Designing a nanobody against a STAS domain-containing protein

The target was a STAS domain-containing protein from Planctomycetales: MTPRCRQERNPMSSPKFFRVESSDDALIIAAVANIHGLVEDEVRDECDALIEQLEKNNSKHAIIDLEALDYFGSIMLELMVVVWKKVNKSGGTFAVCSVSKVGQEILKTAKFDTIWPILKSREEAIANVNS

The starting nanobody, numbered sequentially along its chain, was: QVQLVESGGGLVQPGGSLRLSCAASGFTYGVLLQSWVRQAPGEGFEWVSSIDRDGDTIDGDSAKGRFTTSRDDAKNTLYLQMSNLQPEDTGVYYCATLRSLSRWPIEVSWGQGTQVTVSS

The predicted pose of the binder on its target:
């Protein structure tokens, strides 16, 4: 019986809904599957793991890539706010990219379009946060 | 019924101070973020500051060093303490509340705004 489960808990590094990548001094979080409906608890668990990973990561900037989502709800917005708060405290830049037309209306209604750079592509977002 | 009412605006001389209030009624659950947003005459909206459900503040460039956002949960009231006001701070100040409920659409509420005028 061996209670060395800290290292074994890293099964969360094989995520279903998000992929995390690095580019220079930016952490890129990409949604890779629709994250609504019956899987809310799994998505929330994965979001909690991402937040913990972000706290250990020293990247100054963050980019949220929404290319895979036609629209998004409260869980995705909660994640975006948490990531934005973390990056803002460290003096970095937060950007969102590849947002669908419906997603852009959601962000505009909440006035996040006045706060966050919203760019057409991942490439533009990388350039924006590194400028 | 969710209602936000701003107050505390007025006419002030350059260098002066004002404290804005945003009283909320009809909701107590699911608030993700509360924000102050302003609109100068003839301009678009400018984000001033936000406070999250844990009480952590996030300030825009115009707020850093001069404005302090706070919240009194017992009174359901958001505050913006503004100091060293300058003519460019003139505008209508709105509070906005973002509610995120796990099984419901995202809800955004806006107040009517309160006028701040900085003029000598």
């Amino acid at each position: 019986m061996t209670p060395r489960c800290r290292q074994e808990r890293n099964p969360m590094s094989s995520p279903k809904f998000f992929r995390v990548e690095s580019s220079d001094d930016a952490l890129i979080i990409a949604a890779v599957a629709n994250i609504h409906g019956l899987v809310e608890d799994e998505v929330r668990d994965e979001c909690d793991a991402l937040i913990e990973q972000l706290e250990k990561n020293n990247s100054k900037h963050a980019i949220i890539d929404l290319e895979a989502l036609d629209y998004f709800g409260s869980i995705m917005l909660e994640l975006m706010v948490v990531v934005w708060k973390k990056v803002n405290k460290s003096g970095g830049t937060f950007a969102v990219c590849s947002v669908s037309k419906v997603g852009q209306e959601i962000l505009k209604t909440a006035k996040f379009d006045t706060i966050w750079p919203i760019l057409k592509s991942r490439e533009e977002a990388i350039a924006n946060v590194n400028s | 019924q969710v209602q936000l009412v701003e107050s505390g605006g007025g006419l002030v001389q350059p260098g002066g101070s004002l404290r804005l209030s945003c009283a909320a009624s009809g909701f107590t659950y699911g608030v993700l973020l509360q924000s102050w947003v302003r609109q100068a005459p003839g301009e678009g909206f400018e984000w001033v500051s936000s406070i999250d459900r844990d009480g952590d503040t996030i300030d825009g460039d115009s707020a850093k060093g001069r404005f302090t956002t706070s919240r009194d949960d017992a009174k359901n009231t958001l505050y913006l303490q503004m100091s060293n006001l300058q003519p460019e701070d003139t505008g209508v100040y709105y509070c906005a509340t973002l509610r995120s409920l796990s099984r419901w659409p995202i809800e955004v509420s806006w107040g009517q705004g309160t006028q701040v005028t900085v003029s000598s």

Every structure and outcome here was computed by a prediction model, and no binding was measured.

1. The first variant changed D to E at position 52 in CDR2, and S to Q at 100 and S to T at 102 in CDR3. It was expected to be a weaker binder than the starting design, which served as the reference. There, D52 formed a salt bridge with target K85, S100 hydrogen-bonded to target E78, and S102 grazed target E40 and S74. Longer side chains may have disturbed this geometry, but the variant could not be placed reliably on the target.

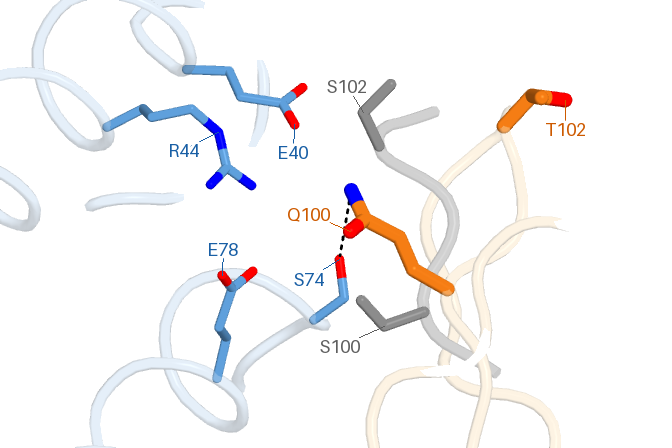
S to Q at 100 and S to T at 102 beside target E40, R44, S74 and E78, with old side chains gray, new ones orange and target residues blue. In every panel, a dashed line is a polar contact in that particular model; only those that persist from model to model count as bonds in the text.

2. Changing L to D at position 33 in CDR1, with L to V at 98 and I to R at 106 in CDR3, gave what was expected to be a weaker binder. In the reference, L33 lay against target W84 and F112, L98 against F112, and I106 against target G73, S74 and L77. No dependable pose emerged, perhaps because burying charges on these largely nonpolar surfaces was costly.

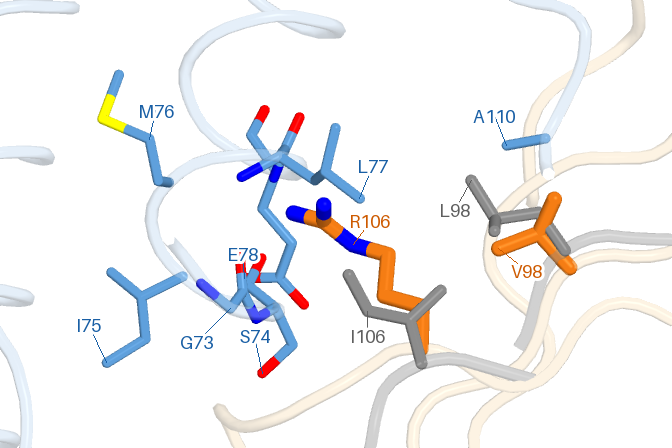
I to R at 106 and L to V at 98, overlaid on the reference pose, with target G73 through E78 and A110.

3. Next came L to P at position 32 in CDR1, L to F at 98 and S to E at 100. This variant was expected to bind more weakly. Its placement was uncertain, but L32 and S100 had both touched target E78, which a glutamate could repel. Proline also restricts the backbone, and phenylalanine needs more room than L98 had occupied beside target F112.

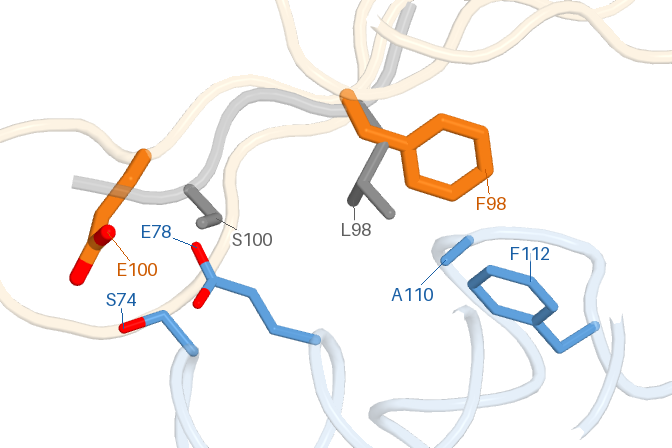
L to F at 98 and S to E at 100, overlaid on the reference pose, with target S74, E78, A110 and F112.

4. Three CDR3 changes, L to P at position 98, S to T at 100 and V to L at 108, were expected to make a weaker binder. The original residues had met target F112, E78, and T109 with A110, respectively. Proline may have distorted the base of the loop, though without a trustworthy pose no single change could be blamed.

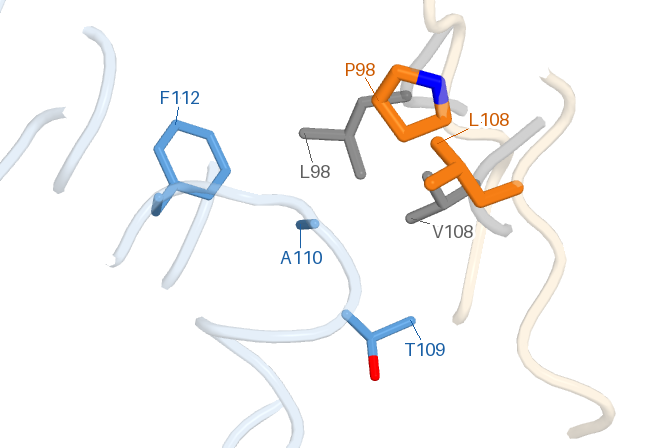
V to L at 108 and L to P at 98, overlaid on the reference pose, with target T109, A110 and F112.

5. With D to P at position 54 and D to N at 56 in CDR2, plus S to K at 100, the expectation was a weaker binder. D54 had no consistent target contact, but neutralizing D56 removed the charge behind its salt bridges to target K85 and K89. Whether K100 could pair with target E78 remained unknown, since the complex was unresolved.

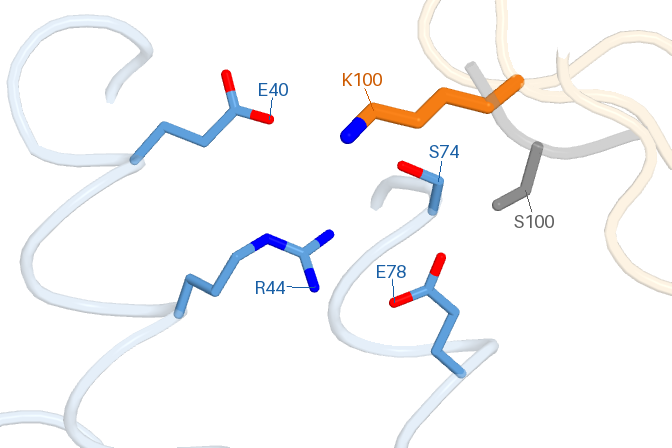
S to K at 100 near target E40, R44, S74 and E78.

6. A variant with L to M at position 33, S to D at 100 and S to G at 102 was expected to be a weaker binder. Methionine kept a nonpolar side chain for target W84 and F112, but aspartate put an acid where serine had bonded to target E78, and glycine could loosen the loop. The model found no convincing pose to distinguish these effects.

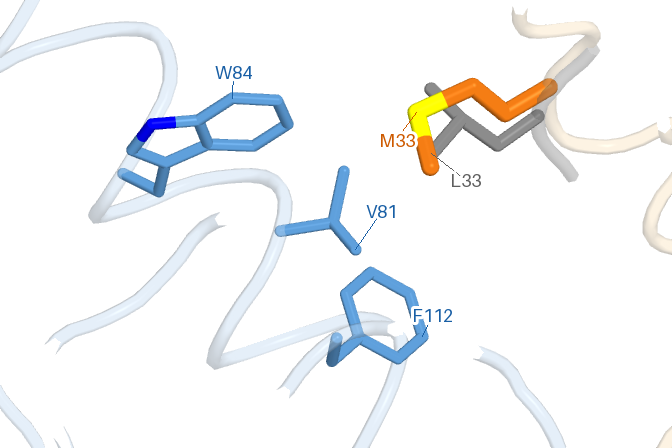
L to M at 33 near target V81, W84 and F112.

7. Here D to R at position 52 accompanied L to F at 101 in CDR3 and I to V at 106, and a weaker binder was expected. The variant's position was poorly defined. Arginine may have repelled target K85, the former partner of D52, while valine offered less surface to target L77. L101 had only brushed target S74.

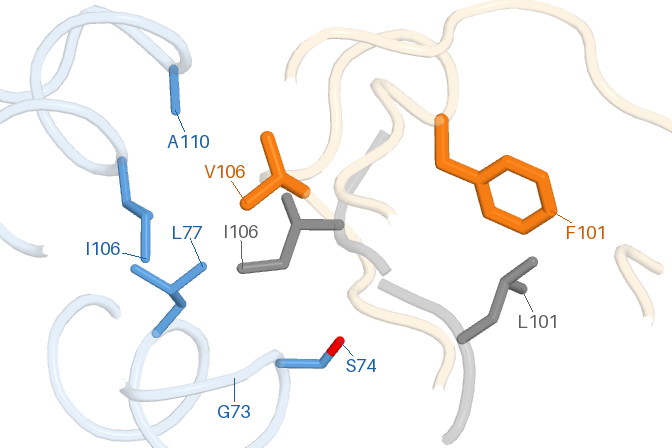
I to V at 106 and L to F at 101 near target G73, S74, L77, I106 and A110.

8. The combination of L to I at position 33, S to N at 50 in CDR2 and S to G at 102 was expected to be a weaker binder. L33 had rested on target W84, and S50 had touched it lightly. Earlier branching at 33 or a larger polar group at 50 might have fitted this ring poorly, but no reliable pose was available to check.

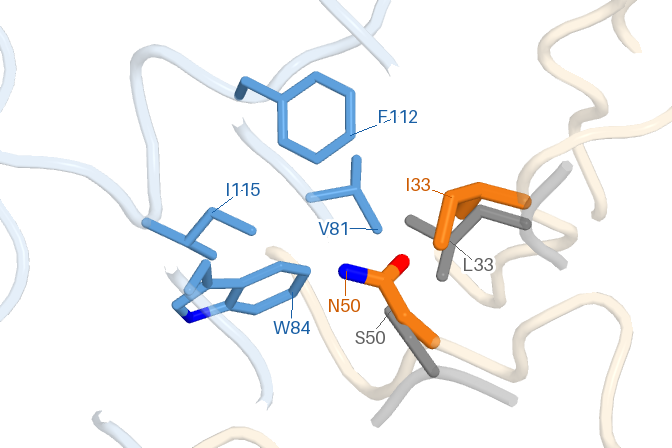
L to I at 33 and S to N at 50 near target V81, W84, F112 and I115.

9. Changing R to K at position 53 and D to V at 54 in CDR2, with W to Y at 104 in CDR3, produced what was expected to be a stronger binder. K53 kept the arginine's salt bridge to target E78, and binder L32 gained contact with target L77. Positions 54 and 104 had no lasting target contact before or after, so the contacts explained little. This variant became the reference.

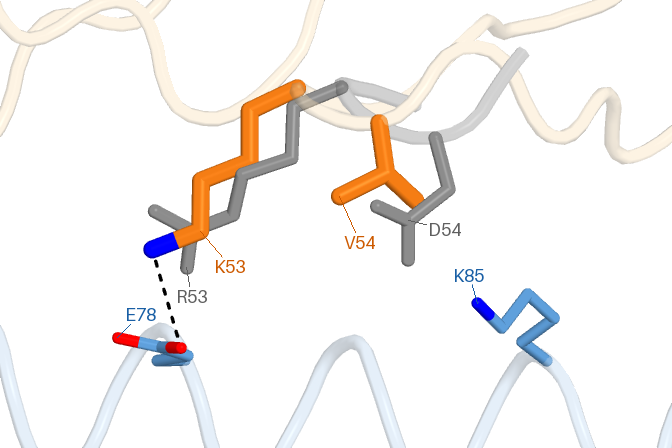
R to K at 53 and D to V at 54 near target E78 and K85.

10. The pair S to Y at position 100 and I to L at 106 was expected to make a weaker binder. Y100 lay against target S74, as S100 did in the current reference. L106 kept contact with target L77 and the target's own I106 but lost G73, and binder L32 lost target V81. The reduced packing may have explained the decline.

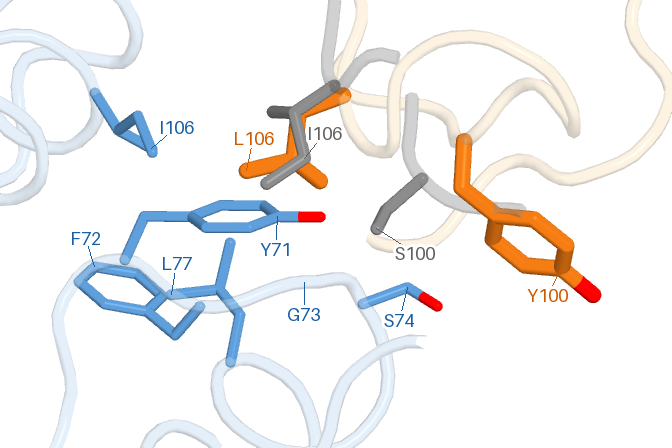
I to L at 106 and S to Y at 100 near target Y71, F72, G73, S74, L77 and I106.

11. Combining S to Y at position 100, P to R at 105 in CDR3 and I to L at 106 gave what was expected to be a much stronger binder. The pose shifted, and R105 formed a salt bridge with target E40, where proline had made no regular contact. Y100 moved from the serine's place at target S74 to rest on and hydrogen-bond with E78. L106 lay along target S74, L77 and E78, with a backbone hydrogen bond to S74. Binder R103 gained a backbone hydrogen bond to target R44, despite their like charges, and D52 settled against target K85. These gains apparently outweighed the loss of binder L32's contact with L77 and the salt bridges from binder K53 to E78 and D56 to K85. Only position 105 differed from variant 10, so that change was decisive in this setting, perhaps through both added charge and a freer backbone. All three changes entered the reference.

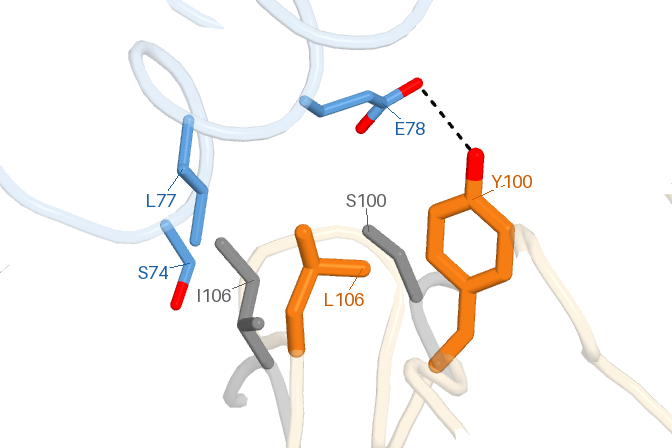
I to L at 106 and S to Y at 100, with the old binder overlaid on the new pose, beside target S74, L77 and E78.

12. Two CDR2 changes, S to A at position 50 and I to L at 58, were expected to yield a much weaker binder. Alanine lost the serine's light contact with target W84 and I115, while L58 retained the isoleucine's contacts with target W84, K85 and N88. Framework W47 of the binder lost target T114. These modest differences did not readily explain so large a drop.

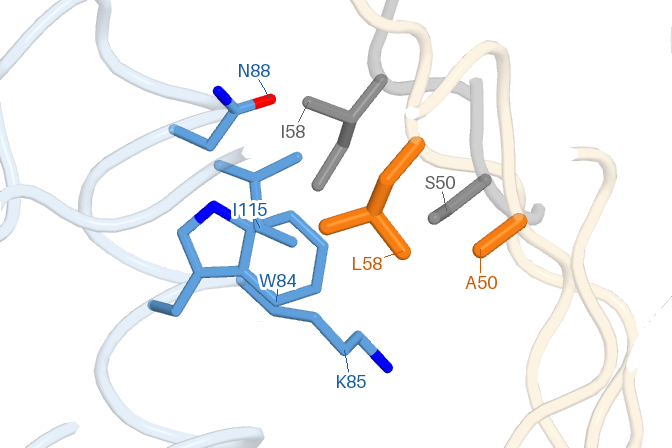
I to L at 58 and S to A at 50 near target W84, K85, N88 and I115.

13. With K to E at position 53 and Y to F at 104, the variant was expected to be a stronger binder. K53 had been left without a partner in the shifted pose, whereas E53 formed a salt bridge with target K85. F104 kept the tyrosine's packing against target E40, D41 and R44 but lost its hydrogen bond to D41, which gained a salt bridge from binder R103. Better charge pairing plausibly helped, although neither change was tested alone. Both were carried into the reference.

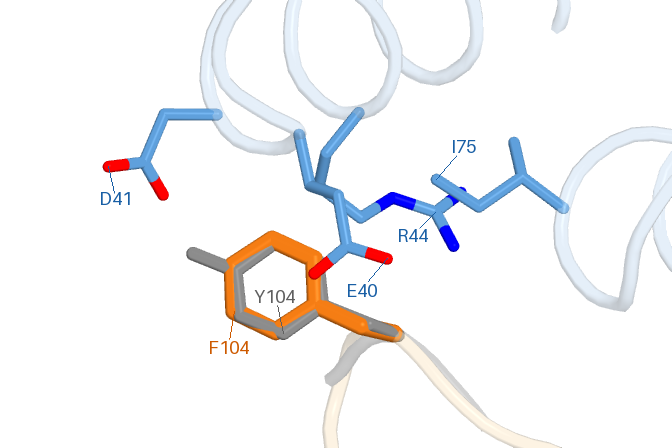
Y to F at 104 near target E40, D41, R44 and I75.

14. In CDR1, L to D at position 32 and L to F at 33 were expected to make a much weaker binder. L32 had lain against target E78 and V81, and L33 against target W84 and F112. The variant had no credible pose. Aspartate may have been repelled by E78, and phenylalanine may have fitted the aromatic patch poorly.

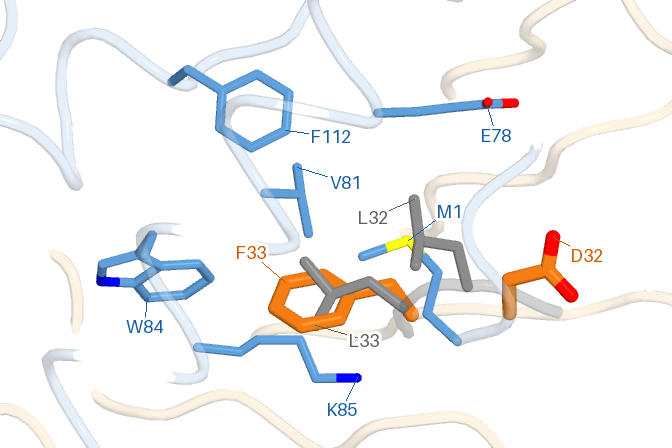
L to F at 33 and L to D at 32 near target M1, E78, V81, W84, K85 and F112.

15. A much weaker binder was expected from L to F at position 33 together with R to N at 103 and F to L at 104 in CDR3. F33 touched target V81 and F112 but lost W84, and binder L98 lost F112. N103 only skimmed target R44, giving up the arginine's backbone hydrogen bond there and its salt bridges to target D41 and D45. L104 met target R44 and I75 but left E40 and D41. Both the aromatic and acidic patches were less well engaged, and either could have mattered.

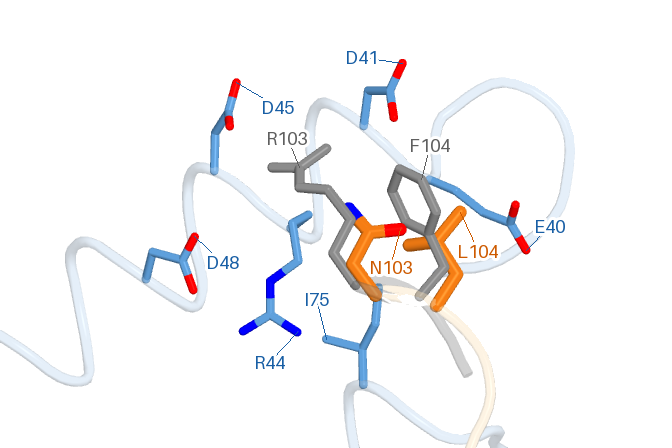
F to L at 104 and R to N at 103 near target E40, D41, R44, D45, D48 and I75.

16. Changing V to D at position 54 and I to L at 58 gave what was expected to be an about equally strong binder, and the reference stayed. Position 54 remained out of steady contact, L58 preserved the packing on target W84, K85 and N88, and binder D52 gained a salt bridge to target K89. Leucine's tolerance here pointed toward position 50 as the problem in variant 12, though the backgrounds differed.

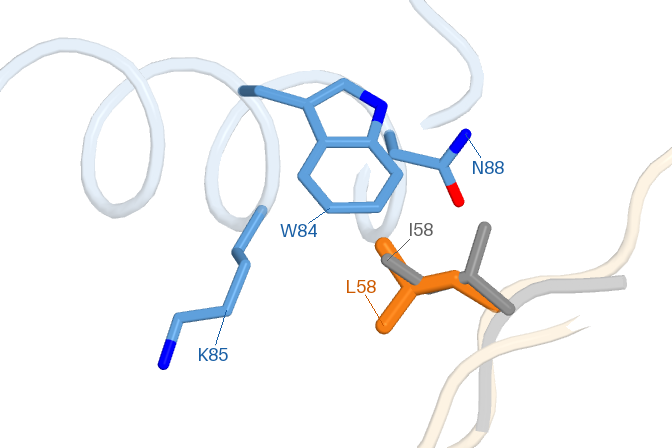
I to L at 58 near target W84, K85 and N88.

17. The variant with I to V at position 58 and L to Y at 106 was expected to be a much weaker binder. It could not be positioned with confidence. Tyrosine may have been too bulky for the leucine's place along target S74, L77 and E78, while valine offered less surface to target W84, K85 and N88.

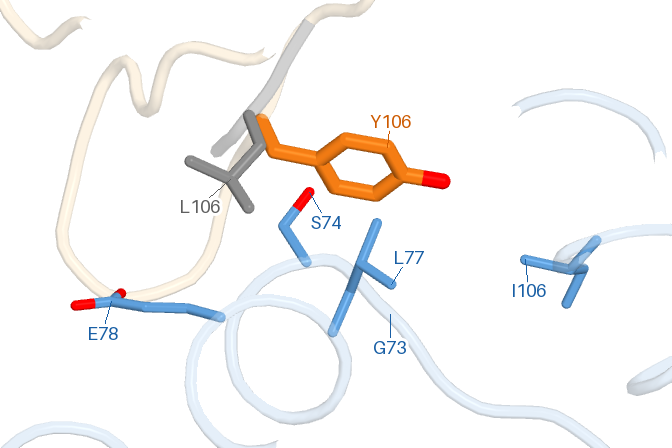
L to Y at 106, overlaid on the reference pose, with target G73, S74, L77, E78 and I106.

18. Changes of R to K at position 103, L to V at 106 and V to N at 108 were expected to give a much weaker binder. K103 kept the salt bridge to target D41 but lost D45 and R44, perhaps because lysine lacks arginine's broad charged group. V106 held on to target S74 but no longer reached L77 or E78. N108 hydrogen-bonded to the backbone of target A110, which valine had scarcely touched, but that apparently did not compensate.

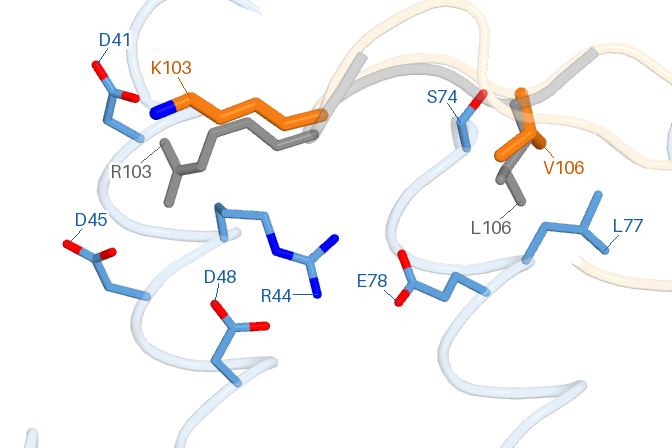
R to K at 103 and L to V at 106 near target D41, R44, D45, D48, S74, L77 and E78.

The best design overall was variant 13, which was expected to be a much stronger binder than the start and had a confidently modelled interface. It carried E53, V54, Y100, F104, R105 and L106: QVQLVESGGGLVQPGGSLRLSCAASGFTYGVLLQSWVRQAPGEGFEWVSSIDEVGDTIDGDSAKGRFTTSRDDAKNTLYLQMSNLQPEDTGVYYCATLRYLSRFRLEVSWGQGTQVTVSS

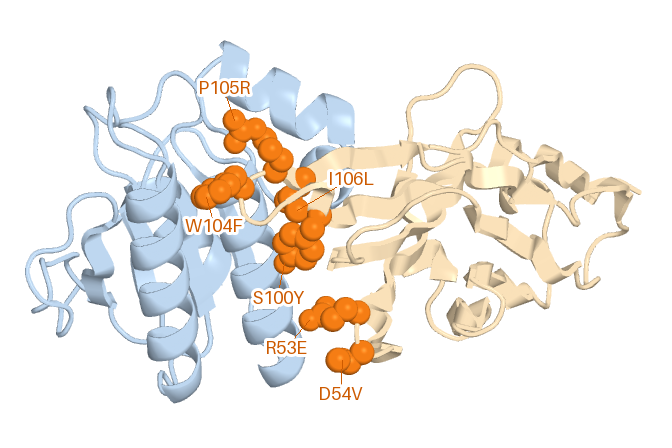
The final complex, with the target pale blue, the binder pale orange and side chains differing from the start shown as orange spheres.

The predictions favored a binder that matched two oppositely charged regions of the target. In CDR3, arginines at 103 and 105 paired with target D41, D45 and E40, with an aromatic ring at 104 between them. The change at 105 had the clearest individual support. In CDR2, acids at 52, 53 and 56 paired with target K85 and K89.

Elsewhere, the predictions favored closely fitted, mostly nonpolar side chains. Binder L33, W47, I58 and L98 covered the patch around target W84, F112 and I115, and framework F45 and W110 lay against target K111. Binder L32, Y100 and L106 surrounded target E78, although Y100 and L106 appeared in an improved design only alongside R105. Position 54 seemed permissive, and 58 tolerated leucine.

The variants that fared worse suggested avoiding acids at 32 or 100, a positive charge at 52, alanine or asparagine at 50, replacements for L33, L98 or R103, and smaller or much larger residues at 106. Each of those changes came with others, so these cautions remained inferences from predicted combinations.